# Designing a minibinder against molybdopterin converting factor subunit 1

How can a small helical protein grip a surface that mixes oily side chains with charged ones? Burying nonpolar groups is favorable, but a charge stripped of water needs a partner, and every side chain must fit. That is the problem posed by this site on molybdopterin converting factor subunit 1 from Rhodobacterales. All structures and outcomes here come from a structure prediction model, and none is measured in the laboratory.

Target sequence: MIEVVYFAWVRERIGEARESHETSAKTVRDLIEELKHKQERYAVAFSDLSAIRVAIDQDLVDMDSSIENAKEVAFFPPMTGGCQTHLPKVIRMWARLSHFVGSCAMMNWAA

Starting binder, 70 residues: PSKIIILFLEKLILAIEAKEKGSDDYYSLLDYLRKIVKKARKEDPKYVKIMRKIILELAPDDPEIIKIFN

In silico complex, binder last:
């Protein structure tokens, strides 16, 4: 069993905040395919994966990441899609925090 | 920045927005933020100090958010 957690518009479209899911999937992408078969609203919610971010056990990962040892998978939208009121302040703070990377993370993060 | 700081910032912003909207998502986000802090403290306590600074910048007046460090 794996816990699947949904936030923001993903939660609203799925219709629940979290669920325990029995899975045979090995990657996030395979897990998403299992979830899409549950009901039509799941298929709609996951129809555009570029609009969704995923974290495994509080670690941001990509869709091809392994879930074989995962306890929890969280799905949520990208930051730029949900924070327009605070965006200028967040961009300035993000730039300060990403000085170790040497680039503005806003553009790279959206890609 | 570290991926855990990125995740913290993303979830903090969602929590702030959920509070503004009066959404029940807020309490789920607070619980998730506590998990992020717990993981960050185990990896490097320096991340917790950064997370506190982020809260002071974005949500200084929310006592429930401040309590996630307990």
């Amino acid at each position: 069993m794996i816990e699947v957690v949904y936030f923001a518009w993903v939660r609203e479209r799925i219709g629940e905040a979290r669920e325990s899911h029995e899975t045979s999937a090995k990657t996030v992408r395979d897990l998403i395919e299992e979830l899409k078969h549950k009901q039509e609203r799941y298929a709609v919610a996951f129809s555009d994966l570029s609009a969704i971010r995923v974290a495994i056990d509080q670690d941001l990962v990509d869709m091809d990441s392994s879930i074989e040892n995962a306890k929890e998978v969280a799905f949520f939208p990208p930051m730029t899609g949900g924070c327009q009121t605070h965006l200028p302040k967040v961009i300035r703070m993000w730039a300060r925090l990403s000085h170790f990377v040497g680039s503005c993370a806003m553009m790279n993060w959206a890609a | 920045p570290s991926k855990i700081i990125i995740l913290f910032l993303e979830k903090l912003i969602l929590a702030i927005e959920a509070k503004e909207k009066g959404s029940d998502d807020y309490y789920s986000l607070l619980d998730y933020l506590r998990k992020i802090v717990k993981k960050a403290r185990k990896e490097d306590p320096k991340y917790v100090k950064i997370m506190r600074k982020i809260i002071l910048e974005l949500a200084p007046d929310d006592p429930e958010i401040i309590k996630i460090f307990n």

Each candidate is compared with the baseline, the best design so far, and its mutations are kept only if it becomes the new baseline. Target residues are labelled as such, and all other positions belong to the binder.

## 1. Positions 20 and 32

Q: What follows from E to T at position 20 and Y to H at position 32?

A: The candidate is far less likely to bind, by the model, and has no reliable placement. In the baseline, E20 on helix 1 hydrogen-bonds to target H86, while Y32 on helix 2 lies against target F7, Q58 and A74. Threonine has less reach and histidine less nonpolar surface, so either could be responsible.

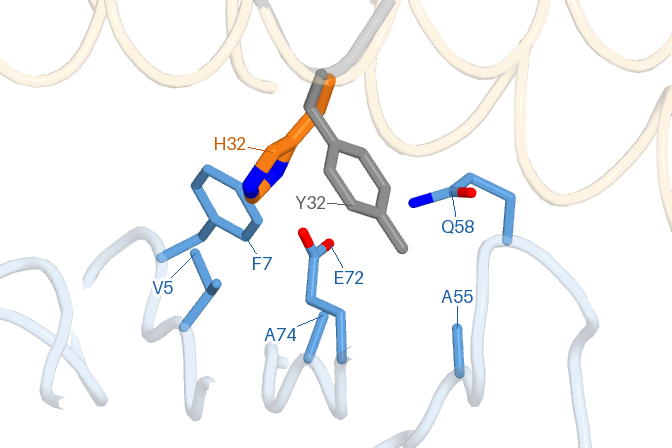
Y to H at position 32, overlaid on the baseline pose near target F7, Q58 and A74, with the old side chain gray, the new one orange and target residues blue. Throughout, dashed lines are the polar contacts of just the one model drawn; some don't hold up in repeat predictions, and the text doesn't count them.

## 2. Positions 25 and 64

Q: What about D to E at position 25 with E to N at position 64?

A: A much weaker binder is expected, with no dependable pose. D25 on helix 2 pairs with target R11 and hydrogen-bonds to the backbone of target A8, while E64 on helix 4 makes no lasting contact. Glutamate keeps the charge, so the contacts offer no clear explanation.

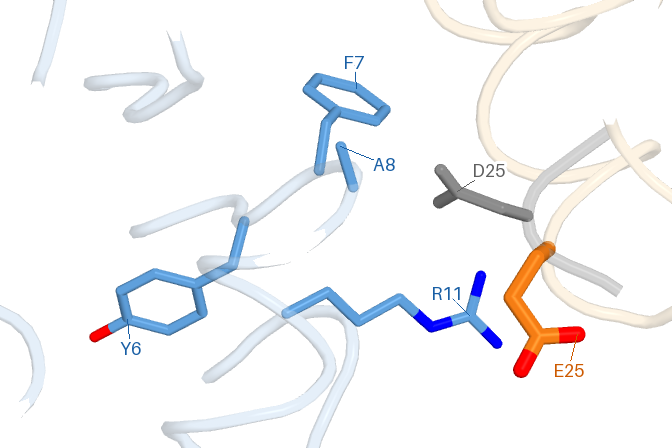
D to E at position 25, overlaid on the baseline pose near target A8 and R11.

## 3. Positions 10 and 32

Q: How do E to M at position 10 and Y to R at position 32 fare?

A: Binding becomes far less likely, by the model, and the pose is uncertain. Methionine cannot make the salt bridge from E10, on helix 1, to target R53. Arginine replaces the ring beside target F7 with a flexible charge. Both replacements of Y32 accompany large setbacks, which suggests that its ring matters.

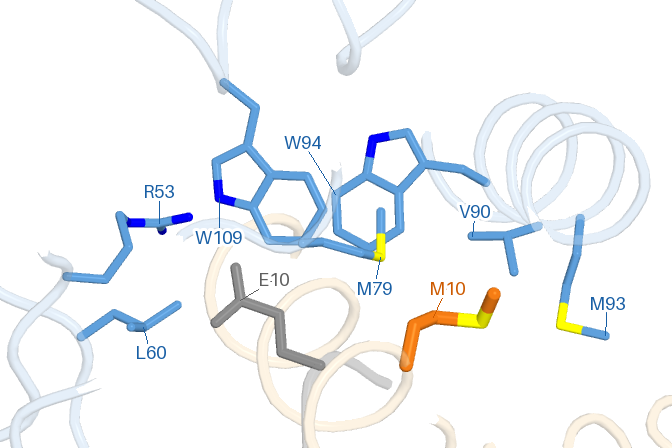
E to M at position 10, overlaid on the baseline pose near target R53 and M79.

## 4. Positions 1 and 16

Q: What comes of P to L at position 1 and I to T at position 16?

A: The candidate is about as likely to bind, by the model, so the baseline stays. At the binder's tip, L1 keeps proline's contact with target W94 and adds target L97. On helix 1, T16 hydrogen-bonds to target H86, where isoleucine only packed. Both positions appear to have some latitude.

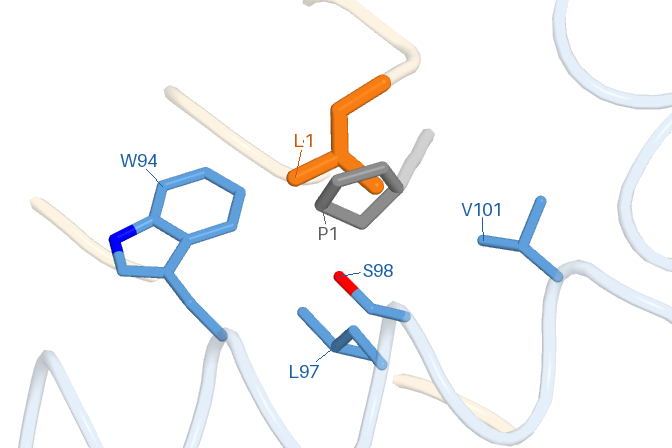
P to L at position 1, near target W94 and L97.

## 5. Positions 17 and 39

Q: And E to K at position 17 with K to Q at position 39?

A: This is expected to be a far weaker binder, and it finds no convincing pose. E17 on helix 1 rests against target C83. K39 on helix 2 lies along target Q58 and hydrogen-bonds to the backbone of target D57. The charge reversal or the shorter, neutral glutamine could each be costly.

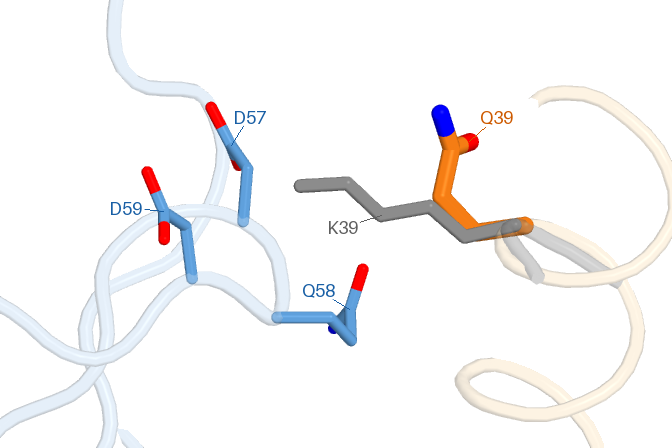
K to Q at position 39, overlaid on the baseline pose near target D57 and Q58.

## 6. Positions 9 and 10

Q: Suppose helix 1 takes L to I at position 9 and E to I at position 10?

A: By the model, it is much less likely to bind, and its placement is unreliable. L9 sits against target M79 and W94, and isoleucine, branching nearer the backbone, may fit them poorly. The salt bridge from E10 to target R53 also becomes impossible.

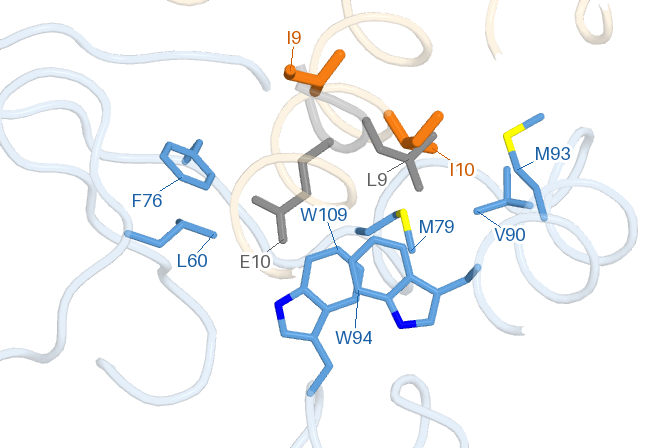
L to I at position 9 and E to I at position 10, overlaid on the baseline pose near target M79 and W94.

## 7. Positions 3 and 16

Q: What happens with K to N at position 3 and I to V at position 16?

A: We expect a much weaker binder, with no settled pose. K3 on helix 1 forms a salt bridge with target D59 and a hydrogen bond to the backbone of target L60. Asparagine lacks its charge and reach. Since position 16 accepts threonine, which is valine's size, losing K3 is the likelier cause.

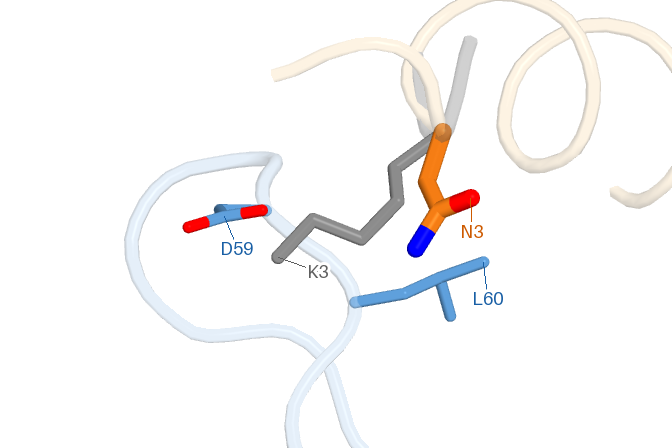
K to N at position 3, overlaid on the baseline pose near target D59 and L60.

## 8. Positions 10 and 28

Q: Where do E to S at position 10 and S to D at position 28 lead?

A: The candidate is more likely to bind, by the model, and becomes the baseline. S10 gives up the salt bridge to target R53 and only grazes target F76 and M79, so that bridge is dispensable here. On helix 2, D28 pairs with target R11, where serine merely brushed target F7 and A17. K11 loses contact with target F7. The new charge pair may help, as may a smaller residue at position 10.

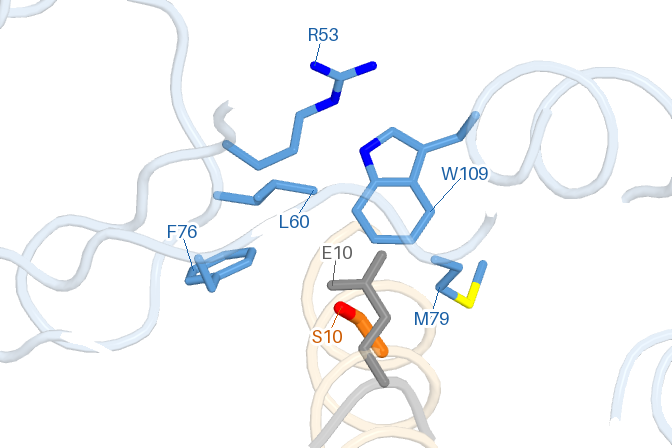
E to S at position 10, near target R53, F76 and M79.

## 9. Positions 7 and 13

Q: How does helix 1 respond to L to R at position 7 and I to V at position 13?

A: A far weaker binder is expected, without a trustworthy pose. L7 nestles among target A55, Q58 and F76, probably a poor place for a charge. Valine also shortens the side chain that meets target M79, C83 and V90.

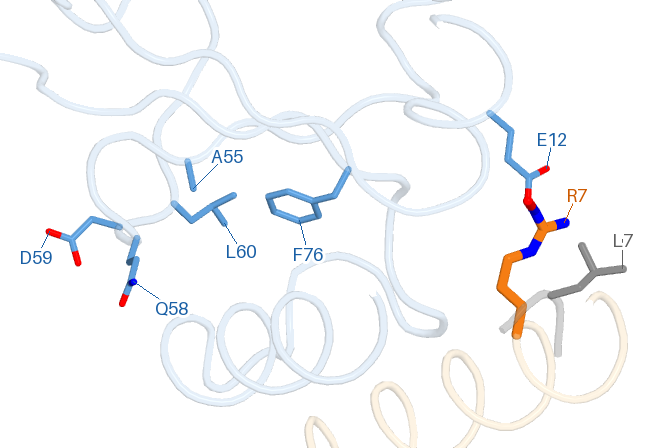
L to R at position 7, near target A55, Q58 and F76.

## 10. Positions 7 and 25

Q: What of L to M at position 7 with D to P at position 25?

A: The candidate is far less likely to bind, by the model, and cannot be placed with confidence. Methionine stays nonpolar beside target F76 but lacks leucine's branched shape. Proline removes the acid that pairs with target R11 and may distort helix 2.

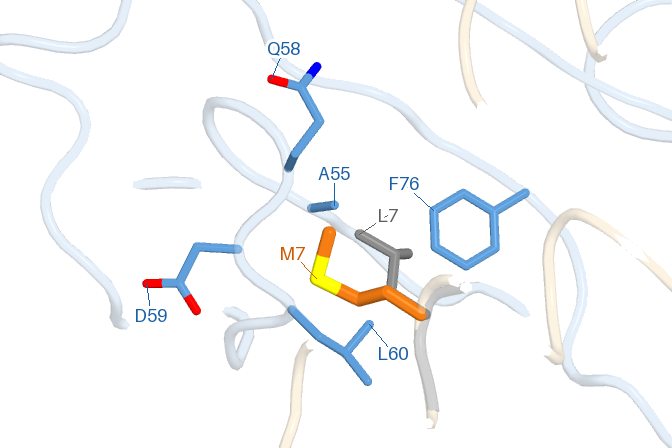
L to M at position 7, overlaid on the baseline pose near target A55 and F76.

## 11. Positions 35 and 39

Q: What if helix 2 carries K to L at position 35 and K to Y at position 39?

A: It is expected to be a much weaker binder, with an unresolved pose. Both lysines flank target Q58. K35 pairs with target E72, despite the like charge of target R18 nearby, and K39 bonds to the backbone of target D57. Losing these polar links plausibly outweighs any relief from repulsion.

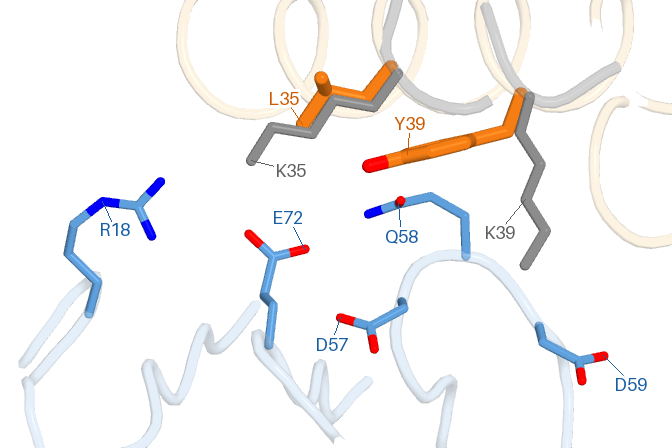
K to L at position 35 and K to Y at position 39, overlaid on the baseline pose near target D57, Q58 and E72.

## 12. Positions 20 and 28

Q: What results from E to R at position 20 and D to L at position 28?

A: An equally strong binder is expected, more or less, and the baseline stands. R20 drops the hydrogen bond to target H86, and L28 trades the salt bridge to target R11 for packing against target A17. Elsewhere, E57 pairs with target R92, and I13 shifts from target C83 to G82. The new contacts may compensate, and neither lost bond looks essential.

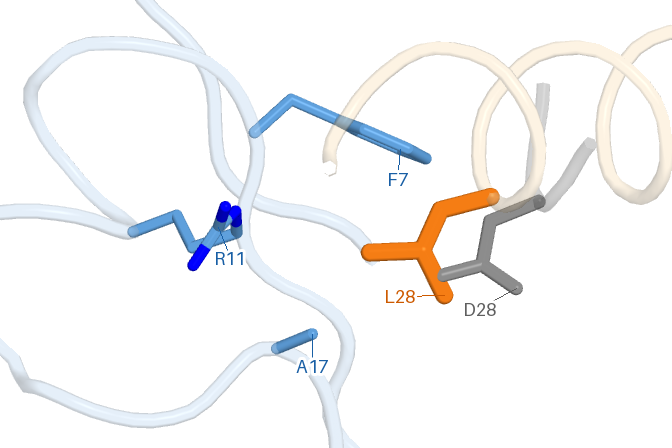
D to L at position 28, near target R11 and A17.

## 13. Positions 11 and 35

Q: How about K to Y at position 11 and K to N at position 35?

A: Binding is much less likely, by the model. On helix 1, Y11 adds target F7 to lysine's contact with target F76, but N35 loses target E72 and scarcely reaches target Q58. Y32 and K39 gain hydrogen bonds, yet the salt bridges from K3 to target D59 and D28 to target R11 vanish, and L7 leaves target A55. The lost charge pairs may outweigh the added packing.

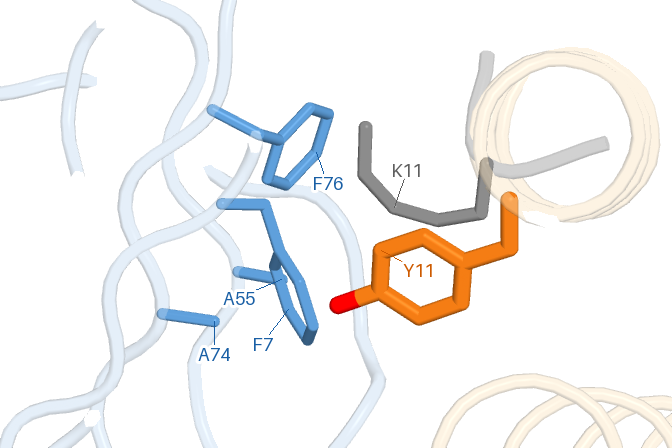
K to Y at position 11, near target F7 and F76.

## 14. Positions 11 and 57

Q: What do K to R at position 11 and E to R at position 57 bring?

A: The candidate is expected to be a far weaker binder and has no credible pose. Arginine keeps a charge, now bulkier, beside target F76. On helix 3, E57 touches target M93 and pairs with target R96, so reversing its charge could turn attraction into repulsion.

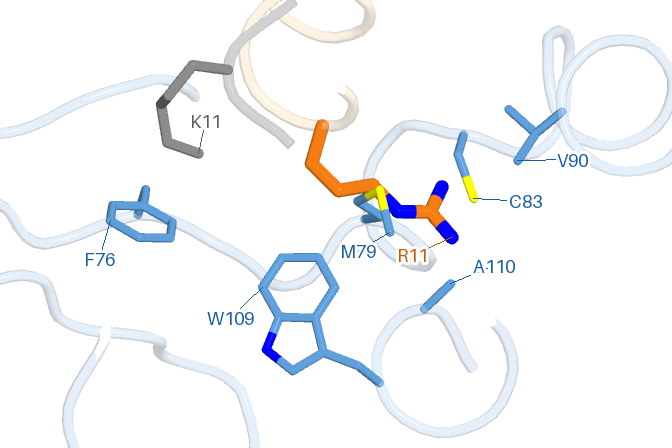
K to R at position 11, overlaid on the baseline pose near target F76 and M79.

## 15. Positions 9 and 58

Q: And L to F at position 9 with L to K at position 58?

A: By the model, this is far less likely to bind, and its position is doubtful. L9 meets target M79 and M93, where a rigid ring may not fit. L58 on helix 3 meets target K89 and M93, so lysine there would approach a like charge.

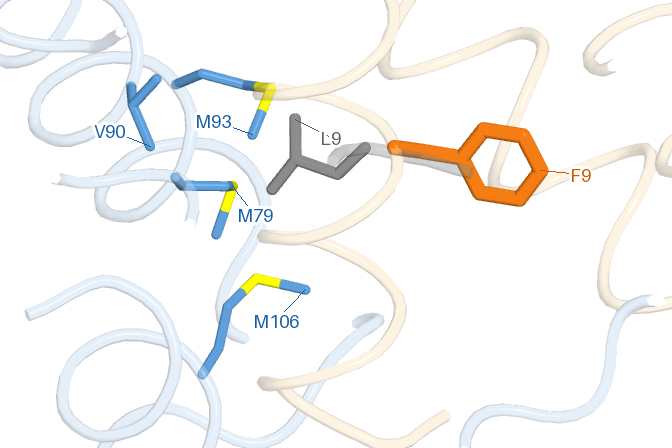
L to F at position 9, overlaid on the baseline pose near target M79 and M93.

## 16. Positions 11 and 14

Q: What happens on helix 1 with K to F at position 11 and L to I at position 14?

A: A stronger binder is expected, and it becomes the baseline. F11 contacts both target F7 and F76, whereas lysine reached only the latter. I14 keeps target P77 and exchanges target A8 for F76. S10 also settles against target F76, while I13 leaves target C83. Fuller nonpolar cover of these rings is a plausible reason. Tyrosine reached the same rings, so its setback may reflect its hydroxyl or the accompanying loss of K35.

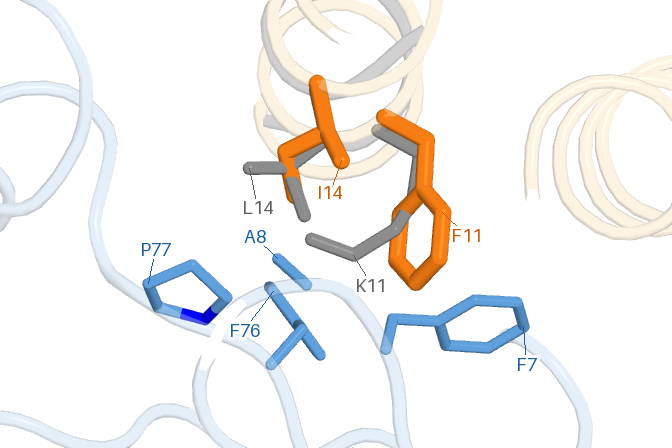
K to F at position 11 and L to I at position 14, near target F7, F76 and P77.

## 17. Positions 1 and 13

Q: What follows from P to M at position 1 and I to N at position 13?

A: The candidate is more likely to bind, by the model, and takes over as the baseline. M1 touches target W94, as proline does. N13 contacts target C83 in place of target M79 and V90, and L9 loses target M93. These contacts do not explain the gain, though position 13 evidently need not be nonpolar.

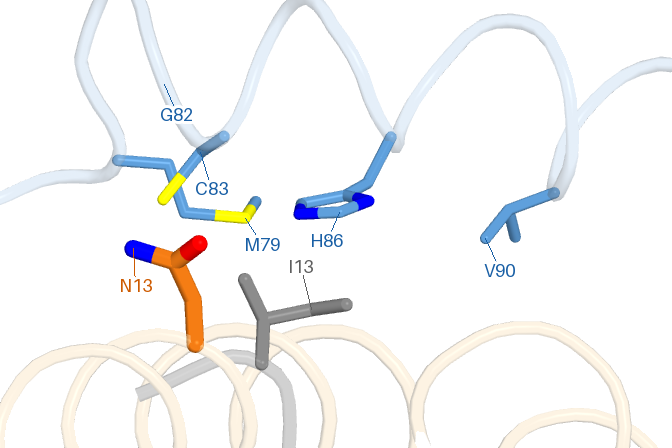
I to N at position 13, near target M79, C83 and V90.

## 18. Positions 25 and 57

Q: What comes of D to E at position 25 and E to D at position 57?

A: This is expected to be a stronger binder, and it is the new baseline. D25 has come to make only a packing contact with target R11. The longer E25 restores the salt bridge and the hydrogen bond to the backbone of target A8, and also touches target F7.

The pose shifts, with position 57 moving from target K89 to W94. M1 leaves target W94 for S98, N13 reaches target I91, I5 loses target W94, and L9 loses target V90. The added reach at position 25 may help, but the same mutation is part of candidate 2, so its value probably depends on the rest of the sequence.

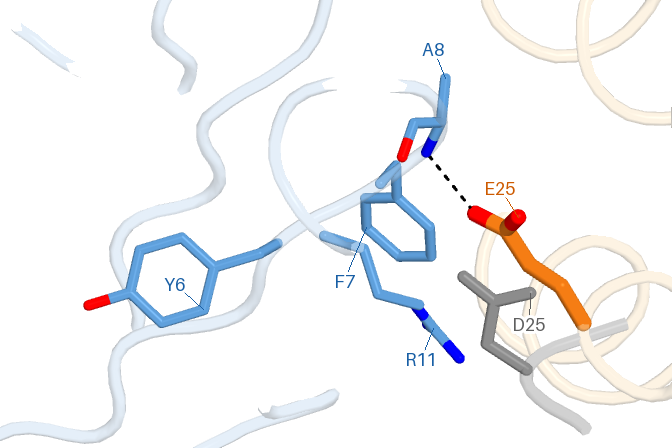
D to E at position 25, near target F7, A8 and R11.

## 19. Positions 36 and 50

Q: How do I to N at position 36 and I to F at position 50 fare?

A: The candidate is far less likely to bind, by the model. On helix 2, N36 makes a backbone hydrogen bond with target Q58, which isoleucine only skims. On helix 3, F50 abandons target M106 and W109 for M93, W94 and L97. The pose shifts: M1 returns from target S98 to W94, and L9 and I54 gain target V90. Meanwhile N13 loses target I91, and Y32 loses a hydrogen bond to target Q58. The larger ring may force a poorer overall fit.

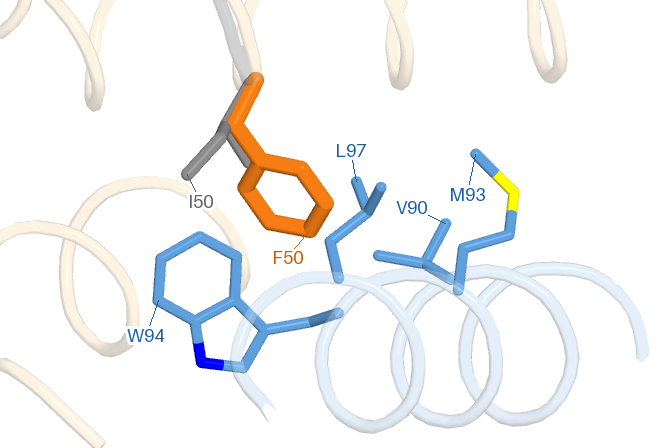
I to F at position 50, with the earlier binder overlaid on the new pose near target M93, W94 and L97.

## What this target wants from a binder

Candidate 18 is the best design, carrying M1, S10, F11, N13, I14, E25, D28 and D57. Its interface is confidently predicted, and it is expected to be a far stronger binder than the start.

Final sequence: MSKIIILFLSFLNIAIEAKEKGSDEYYDLLDYLRKIVKKARKEDPKYVKIMRKIILDLAPDDPEIIKIFN

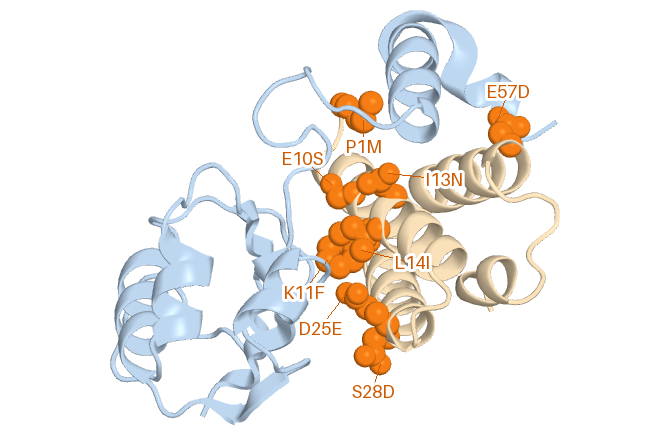
The final complex, with the target pale blue, the binder pale orange and side chains that differ from the start as orange spheres.

Because the mutations come in pairs, advice on any single position is an inference. The predictions favor a nonpolar center, with L7, F11 and I14 around target F76, a small S10 beside them, and the rings of F11 and Y32 against target F7. L9, I50, I54 and L58 cover the target's helical surface, including V90, I91, W94, M106 and W109.

Around this center they favor matched charges: K3 for target D59, K35 for target E72, and E25 and D28 for target R11, although D28 appears replaceable. K39 supplies a long hydrogen-bond donor for the backbone of target D57. Positions 1, 16 and 20 allow some variety.

The predictions argue against replacing Y32 or the lysines at positions 3, 35 and 39, reshaping the leucines at 7 and 9, adding positive charge at 57 or 58, and enlarging position 10 or 50.